The target is an AbiEi antitoxin C-terminal domain-containing protein from Actinomycetes, possibly a single domain of it: MLDLADLAAGQWGLFTTAQAKELGFSTQRIARLADRGTVERLRHGVYRVSGAPSVPDEQLRAAWLMIEPRATAGERLDADQPAVVSHRSAARLHGLGDVDADVMEFTTPHRKQSRIGDVRYRIADLNRDRWTLVDGLPATTVLATIENLAADQLDGGHLAGIVRDAVTTGRVDTDAVIAALRPHAHRYGAALGDGSGLLDRFLAEAGLPASTRALINHVAARAS

The starting binder is a nanobody (VHH) of 124 residues: QVQLQESGGGLVQPGSSLRLSCAASGFKFDHFAMHWVRQAPGKGPEWVSSIDGSNGKTNYATSVKGRFSISRDNPSKTLYLQMNSLRPEDSAVYYCARAPYFAPGPLLYALDYRGQGTQVTVSS

Here is the predicted structure of the unmutated complex.
């Protein structure tokens, strides 16, 4: 049991069945630990050590571990590009907007097909500046998340809320958001290439008053 | 292999400052949270501070908040702890440690590697 607790401590209190087997725990022994309440099944193939502090987004972290169930989180993180949380899941992980993220979305450097209905993989090579760590969980940056969702044609109402939260809480440069929105401006009803106009449209749609939008645009113009 | 080497400890008077360094090698330094942990004689280990690998977000134990400052230099793979206004109760061996994430408090067992430590002694 100490070996499982040590493993789980580096993984948000979680471990996979495959990892436990590498430590010499049989499936039957894990089942007995679960029957005693020493561990709790969180989802297929992933357990939580009872008494470990609950962490935000446990299901997402469990799904991330199952991408490579035999590798520890430390081994996964030591890769040049680990699998990263992206798109709607990254927006929720960053606490942006109110988009529905019931399907857990990851971006991987290598081709991978999901066999699980609530997990979706996307394939891309990401520069190091396009992803970050959220309490140790790799995810696209706020800016990269906005870019991904705009390219994915997320409806304008949800995207506006995400952009509002990112800009108003200072987690992204407004100029960078304007640049990221340029290629998508016409699709969302702004003039072709008009990222600034699209930003203003999104902030208005998200309920910011005209005085606040003018201040945001003034600050962006001065910073450029 | 993961290697962590602390330095910068010493014997100082109360109210003094020290800067600890930790040289890291053998892993993708900026992919991991880094932590400072201390252990005084006859006591259990105590988490001191954490810093994220990507965005530089920091956190501190209440006992050191406002006096200590954690930082990192990712190109040189070096972690720092600036300790100001040192008190006798800060006397301990200070370890730098790697973890997949930074969280305050009792998750000391979340640390997968740590160095050999550097001694800090604060006495009049």
């Amino acid at each position: 049991m100490l070996d499982l607790a040590d493993l789980a401590a580096g993984q948000w209190g979680l471990f996979t069945t495959a990892q436990a087997k590498e430590l010499g725990f049989s499936t039957q022994r894990i089942a007995r630990l679960a029957d005693r309440g020493t561990v709790e099944r969180l989802r297929h193939g992933v357990y939580r050590v009872s008494g470990a502090p609950s962490v935000p987004d446990e299901q997402l972290r469990a799904a991330w571990l199952m991408i490579e169930p035999r590798a520890t989180a430390g081994e996964r993180l030591d890769a040049d590009q680990p699998a990263v949380v992206s798109h709607r899941s990254a927006a929720r992980l960053h606490g942006l907007g109110d988009v529905d993220a019931d399907v857990m979305e990851f971006t991987t450097p290598h081709r991978k097909q999901s066999r699980i209905g609530d997990v979706r993989y996307r394939i891309a090579d990401l520069n190091r500046d396009r992803w970050t760590l959220v309490d140790g969980l790799p995810a696209t940056t706020v800016l990269a998340t906005i870019e991904n969702l705009a390219a994915d044609q997320l409806d304008g109402g949800h995207l506006a809320g995400i952009v509002r939260d990112a800009v108003t809480t200072g987690r992204v440069d407004t100029d960078a958001v304007i640049a990221a929105l340029r290629p998508h401006a016409h699709r969302y009803g702004a003039a072709l290439g008009d990222g600034s106009g699209l930003l203003d449209r999104f902030l208005a749609e998200a309920g910011l008053p005209a005085s606040t939008r003018a201040l945001i645009n003034h600050v962006a113009a001065r910073a450029s | 292999q993961v290697q962590l080497q602390e330095s910068g400890g010493g014997l100082v008077q109360p109210g003094s400052s020290l800067r600890l360094s930790c040289a890291a090698s053998g892993f993708k330094f900026d992919h991991f949270a880094m932590h400072w942990v201390r252990q005084a004689p006859g006591k259990g280990p105590e988490w001191v501070s954490s810093i994220d690998g990507s965005n530089g977000k920091t956190n501190y134990a209440t006992s050191v908040k406002g006096r200590f400052s954690i930082s990192r230099d990712n190109p040189s793979k070096t972690l720092y702890l600036q300790m100001n206004s040192l008190r006798p109760e800060d006397s301990a061996v200070y370890y730098c440690a790697r973890a997949p994430y930074f969280a305050p408090g009792p998750l000391l067992y979340a640390l997968d590697y740590r160095g050999q430590g550097t001694q800090v002694t604060v006495s009049s």

The site combines charged target residues (Asp78, Asp80, Arg128), exposed backbone, and nonpolar surface around Ala9, Gly10, Trp12, Gly74 and Leu77. In the starting design, the binder's CDR1 lies against the charged patch, with its Phe32 resting on target Gly74, Leu77 and Asp78. CDR2 meets a target strand at Thr132 and Leu133, and CDR3 covers the surface near target Gly10. Numbering is sequential along each chain and follows no antibody scheme.

All structures and binding outcomes here are computed predictions, not measurements. Each candidate is made from the best design so far, the incumbent, and compared with it.

Candidate 1 is Asp30Phe/Pro100Ala. Of the two, incumbent and candidate, the incumbent is predicted to be by far the better binder. Binder Asp30 forms a salt bridge and a backbone hydrogen bond with target Arg128, while Pro100 in CDR3 sits against target Gly10 and Leu77. Phenylalanine removes the charge and alanine removes the rigid ring. Either could matter, but the candidate cannot be placed reliably on the target.

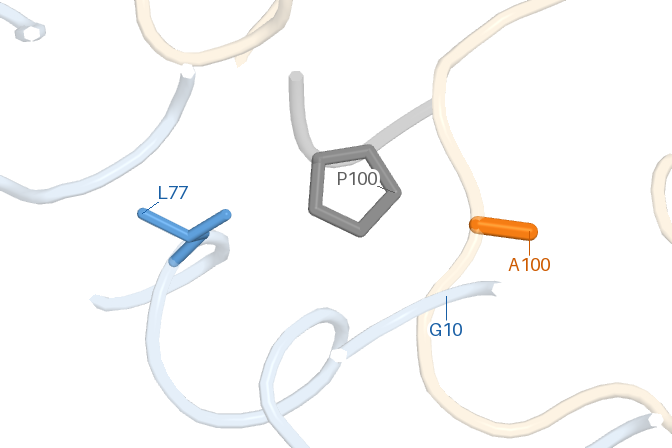
Pro100Ala, laid onto the earlier design's pose, is shown by target Gly10 and Leu77, with the old side chain gray, the new one orange and target residues blue. Each close-up shows one of several predicted models, with close polar atoms joined by dashes; the description keeps to bonds found in a majority of the models.

As for candidate 2, Pro100Asp/Ala110Phe, the nanobody ends up binding worse in the model. In the incumbent, these CDR3 residues make nonpolar contacts, Pro100 with target Gly10 and Leu77, and Ala110 with target Ala9. A carboxylate may be costly to bury there, and a phenyl ring may be too large. With no dependable pose, both ideas remain inferences.

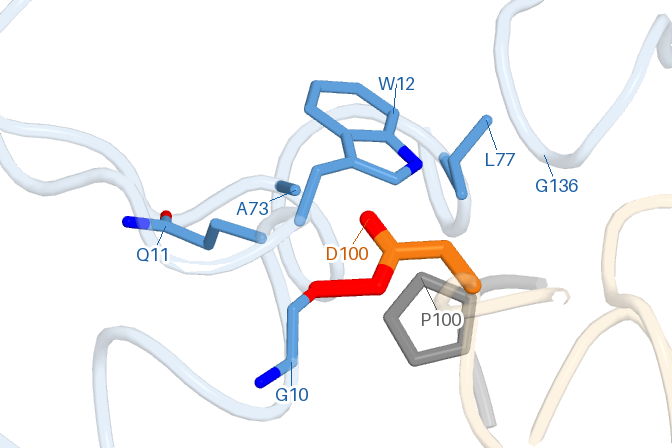
Pro100Asp is shown among target Gly10, Trp12, Ala73 and Leu77.

Candidate 3, Ser54Glu/Tyr101Pro, renders the binder less potent in predicted binding. Ser54 in CDR2 hydrogen-bonds to target Arg128 and the backbone of Leu133, and touches Thr132. Tyr101 in CDR3 lies against target Trp12 and Asp135. The new arrangement is uncertain, though a longer side chain beside the strand and the loss of an aromatic ring are both plausible costs.

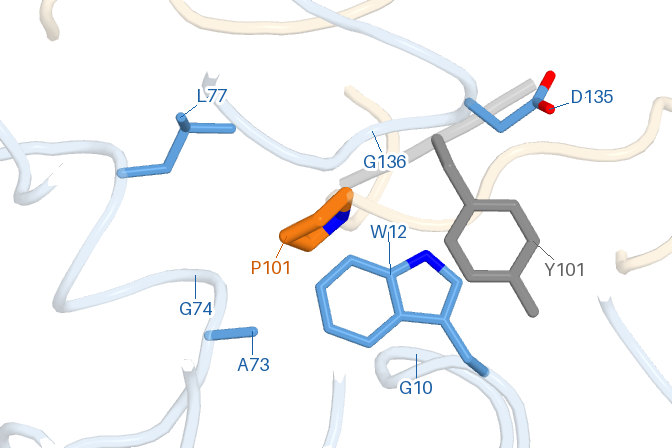
Tyr101Pro is shown with target Gly10, Trp12, Leu77 and Asp135.

When Tyr109Met is introduced in candidate 4, predicted binding improves. Tyr109 in CDR3 only grazes target Ala9 and Pro53, whereas methionine settles against target Ala5. Binder Tyr101 also gains contact with target Gly10. Replacing a bulky, poorly engaged ring with a flexible chain may let the loop seat better. This candidate becomes the incumbent.

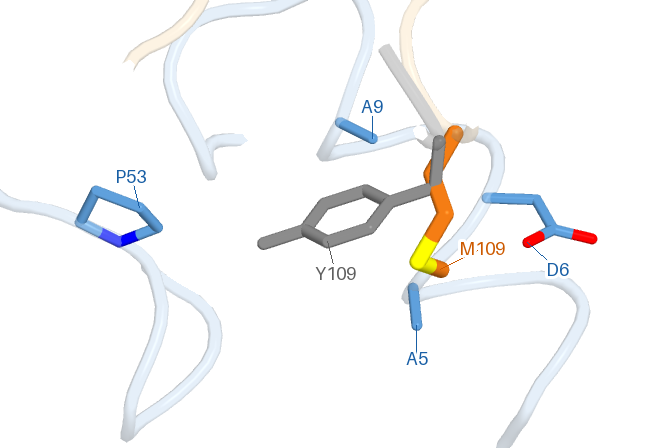
Tyr109Met is shown beside target Ala5, Asp6, Ala9 and Pro53.

In candidate 5, the Tyr101Arg/Gly105Ala change seems to hurt predicted binding badly. Binder Tyr101 now covers target Gly10, Trp12 and Asp135, and arginine may be a poor replacement for that ring, even with an aspartate nearby. Gly105 has no stable contact with the target, but alanine could restrict the shape of CDR3. The model finds no trustworthy pose, and the effects cannot be separated.

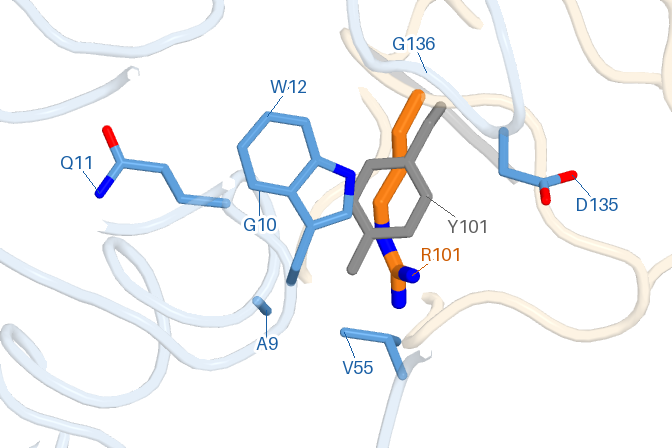
Tyr101Arg is shown with target Ala9, Gly10, Trp12 and Asp135.

With His31Arg, candidate 6, computed binding comes out about equal to the incumbent's. His31 in CDR1 hydrogen-bonds to the backbone of target Leu77 and Ala79 and touches Asp80, Arg128 and Trp131. Arginine keeps those bonds and the Trp131 contact and also bonds to the Asp80 backbone, but it brings positive charge close to target Arg128. Elsewhere, binder Lys28 loses its packing against target Asp80, Asp30 its backbone bond to Arg128, and Ser54 its contact with Thr132. Gains and losses appear to cancel, and the substitution is not kept.

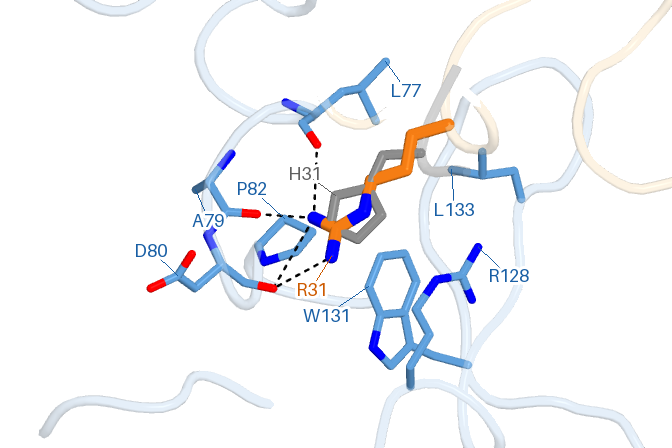
His31Arg is shown among target Leu77, Ala79, Asp80, Arg128 and Trp131.

Candidate 7 is Lys28His/Tyr101Pro, and between it and the incumbent, the better predicted binder is the incumbent. In CDR1, histidine keeps the contacts of Lys28 with target Asp78 but trades the salt bridge to Asp80 for a hydrogen bond. Binder Pro101 still touches target Trp12, exchanging Gly10 and Asp135 for Ala73, Leu77 and Gly136, while binder Phe102 also reaches Trp12. The new contacts apparently fail to make up for the lost tyrosine, the lost salt bridge, or both.

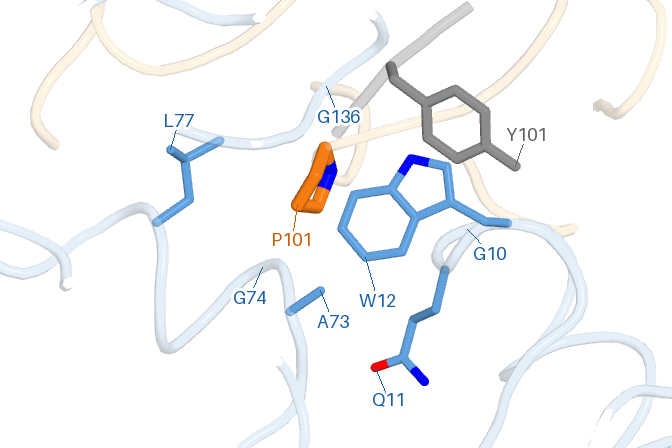
Tyr101Pro is shown against target Trp12, Ala73, Leu77 and Gly136.

As for Pro100Tyr/Ala110Trp, candidate 8, the binder ends up with weaker predicted binding. Tyr100 keeps the proline's contact with target Gly10 and adds Ala73 and Gly74. Trp110 presses on target Ala9, which the alanine only brushes in this incumbent. However, binder Tyr101 loses target Gly10, suggesting that the larger rings make their contacts at the expense of the loop's overall fit.

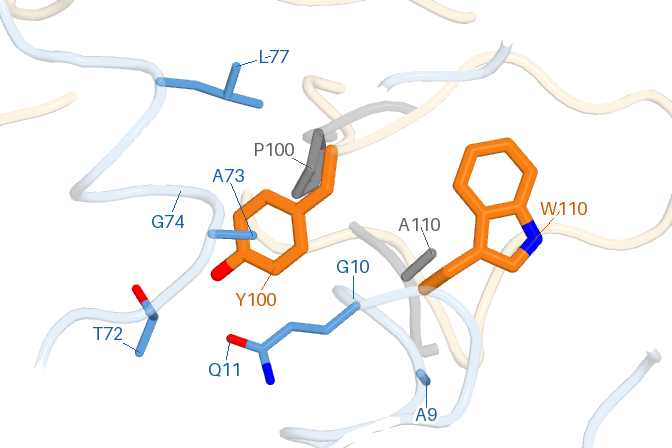
Pro100Tyr/Ala110Trp is shown with target Ala9, Gly10, Ala73 and Gly74.

Candidate 9, His31Arg/Met109Gly, makes the nanobody a more potent binder in the model. Arg31 again bonds to the backbone of target Leu77, Ala79 and Asp80, with the same nearby like charge and the same losses elsewhere. Gly109 gives up the methionine's contact with target Ala5 and only skims Asp6 and Ala9. Since His31Arg alone is about neutral, the gain points to Met109Gly, by itself or together with the arginine. The contacts do not explain it, though added freedom in the loop might. Both substitutions are carried forward.

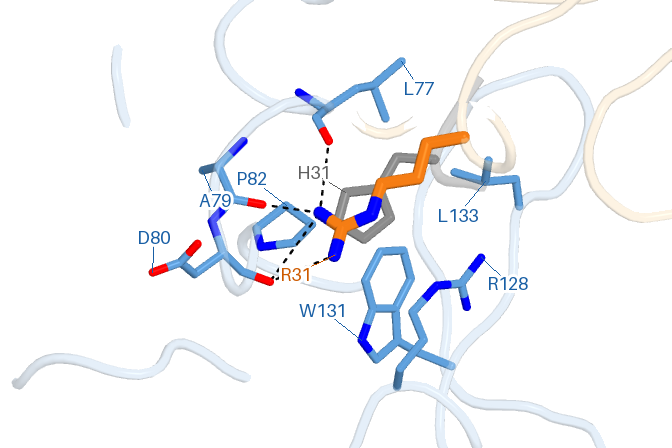
His31Arg is shown beside target Leu77, Ala79, Asp80, Arg128 and Trp131.

When Ser54Leu enters the new incumbent as candidate 10, predicted binding is greatly weakened. Binder Ser54 hydrogen-bonds to the backbone of target Leu133. Leucine has no hydroxyl and is considerably larger, and no reliable pose emerges. The likely reading is that this spot beside the strand suits a small polar side chain.

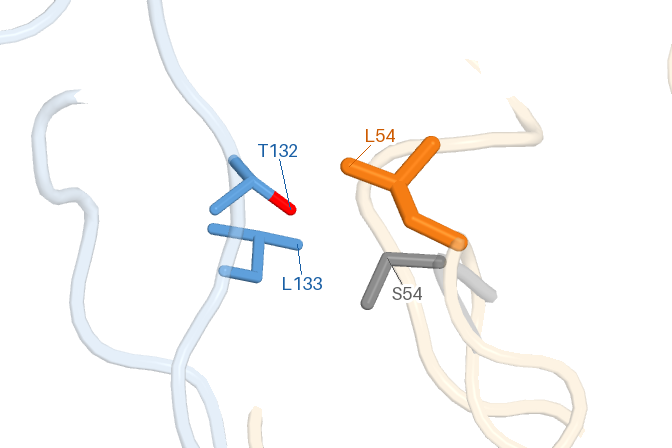
Ser54Leu is shown next to target Thr132 and Leu133.

The Asp30Phe change on its own, candidate 11, appears to do severe harm to modelled binding. It removes the binder's salt bridge to target Arg128 and leaves the pose unresolved. The aspartate may also offset repulsion between binder Arg31 and that target arginine. This substitution could therefore account for much of the loss in candidate 1, although the background differs.

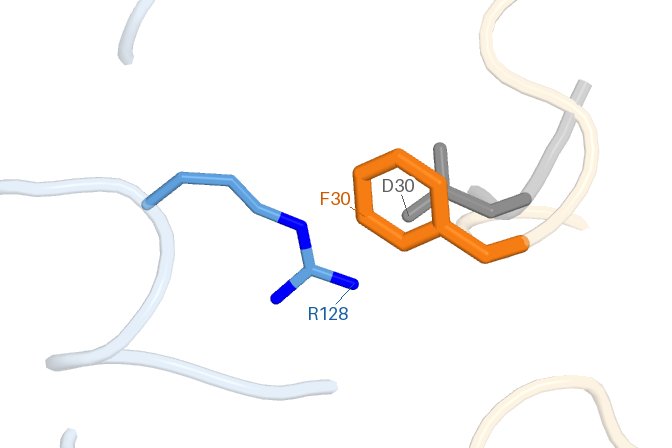
Asp30Phe is shown with target Arg128.

With Lys28His/Ser54Thr, candidate 12, predicted binding comes out stronger than for the incumbent. Binder His28 retains the backbone hydrogen bond and packing with target Asp78, but loses the lysine's contact with Ala79 and salt bridge to Asp80. Binder Thr54 sits lightly against target Thr132 and Leu133, without the serine's hydrogen bond. These sparser contacts do not account for the improvement, and neither substitution can be credited alone. The pair passes into the incumbent.

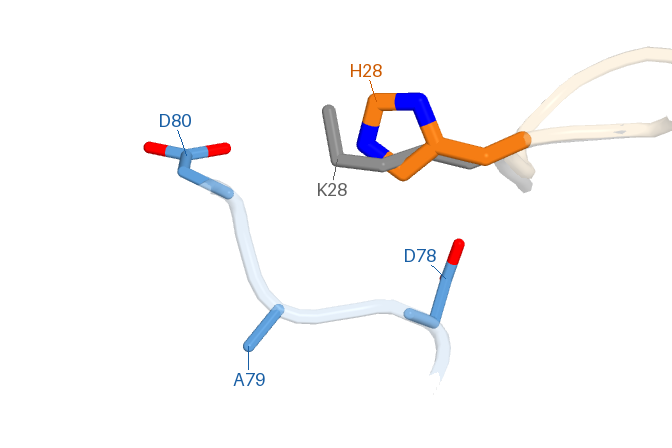
Lys28His is shown by target Asp78, Ala79 and Asp80.

Candidate 13 carries Gly109Leu/Asp112His in CDR3. Of the two designs, the incumbent is expected to bind far better. Leu109 finds no lasting contact, while His112 hydrogen-bonds to target Asp6, where the aspartate only grazes Gly74. Binder Arg98 gains a salt bridge to target Asp78, and binder His28 and Tyr101 gain hydrogen bonds to target backbone. Against that, binder Pro100 loses target Gly74 and binder Ala110 loses target Ala9. Close nonpolar seating of CDR3 may be worth more than the added polar contacts.

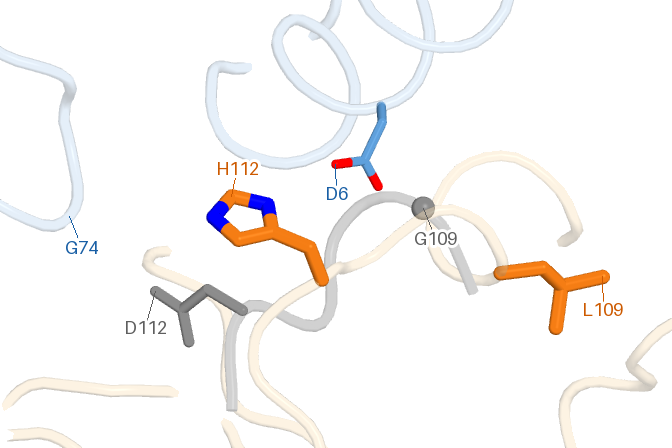
Gly109Leu/Asp112His is shown with target Asp6 and Gly74.

As for candidate 14, His28Ser/Pro100Phe, the design ends up binding far worse by prediction. In the incumbent, His28 lies against target Asp78, and Pro100 against target Gly10 and Gly74. Serine offers less surface, and phenylalanine may crowd a close approach to those glycines. The model cannot settle on a pose to support either explanation.

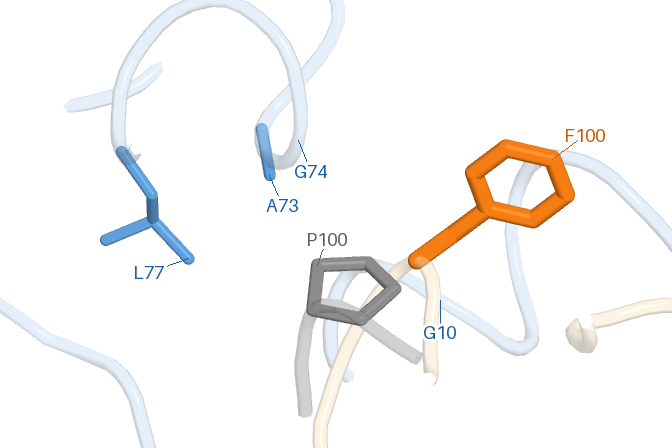
Pro100Phe, laid onto the earlier design's pose, is shown with target Gly10, Ala73, Gly74 and Leu77.

Phe27Lys/Pro100Tyr, candidate 15, leaves the binder much less potent in computed binding. Phe27 in CDR1 has only a glancing contact with target Asp78, so any role it has may lie in supporting its own loop. Tyrosine again replaces the compact proline facing target Gly10 and Gly74. The placement is uncertain, but the outcome agrees with the other candidates bearing a large ring at position 100.

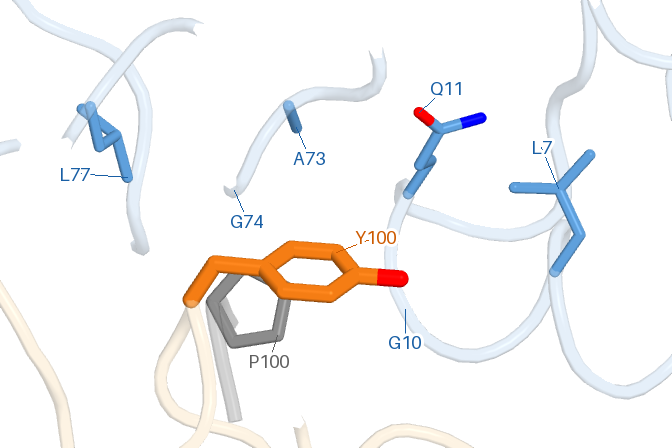
Pro100Tyr is shown among target Gly10, Ala73, Gly74 and Leu77.

When Asp30Phe/Thr54Glu is introduced in candidate 16, predicted binding falls sharply. Binder Phe30 rests against target Arg128 but cannot form the salt bridge, and binder His28 loses its backbone hydrogen bond to target Asp78. A hydrogen bond from Glu54 to target Thr132 and a salt bridge from binder Arg98 to Asp78 do not compensate. Given candidate 11, the missing aspartate is the likeliest cause.

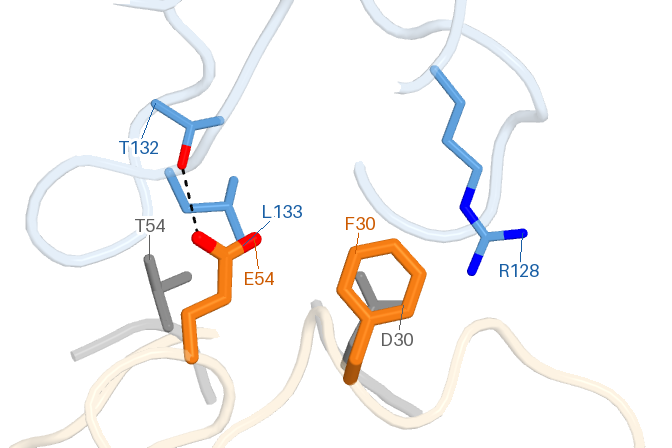
Asp30Phe/Thr54Glu is shown with target Arg128, Thr132 and Leu133.

The best design overall is candidate 12, which differs from the start by Lys28His/His31Arg/Ser54Thr/Tyr109Gly and is predicted to bind far better, with a confidently modelled interface. Its sequence is: QVQLQESGGGLVQPGSSLRLSCAASGFHFDRFAMHWVRQAPGKGPEWVSSIDGTNGKTNYATSVKGRFSISRDNPSKTLYLQMNSLRPEDSAVYYCARAPYFAPGPLLGALDYRGQGTQVTVSS

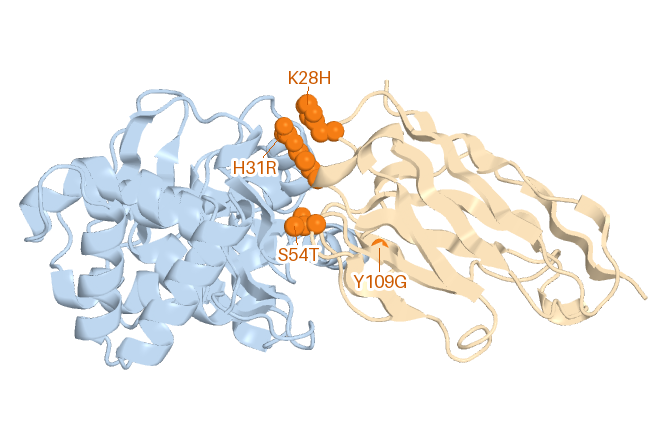
The whole final complex is shown with the target pale blue, the binder pale orange and the side chains that differ from the start as orange spheres.

The predictions favor a binder whose CDR1 complements the target's charged patch. Asp30, paired with target Arg128, has the clearest support. Binder position 31 suits a hydrogen-bond donor, histidine or arginine, facing the backbone of target Leu77 and Ala79. Binder His28 holds target Asp78, and Phe32, never varied, supplies aromatic packing alongside. In CDR2, position 54 does best with a small hydroxyl side chain, serine or threonine.

In CDR3, the predictions favor compact Pro100 against target Gly10 and Gly74, aromatic Tyr101 against target Trp12, and small Ala110 against target Ala9, although these preferences all rest on paired substitutions. Position 109 needs little direct contact: methionine outranks tyrosine, and glycine does better still alongside Arg31. The changes to avoid are removing the charge at 30, placing a large side chain at 54, giving up the ring at 101, and adding bulk at 100 or 110, even when the model shows new contacts in return.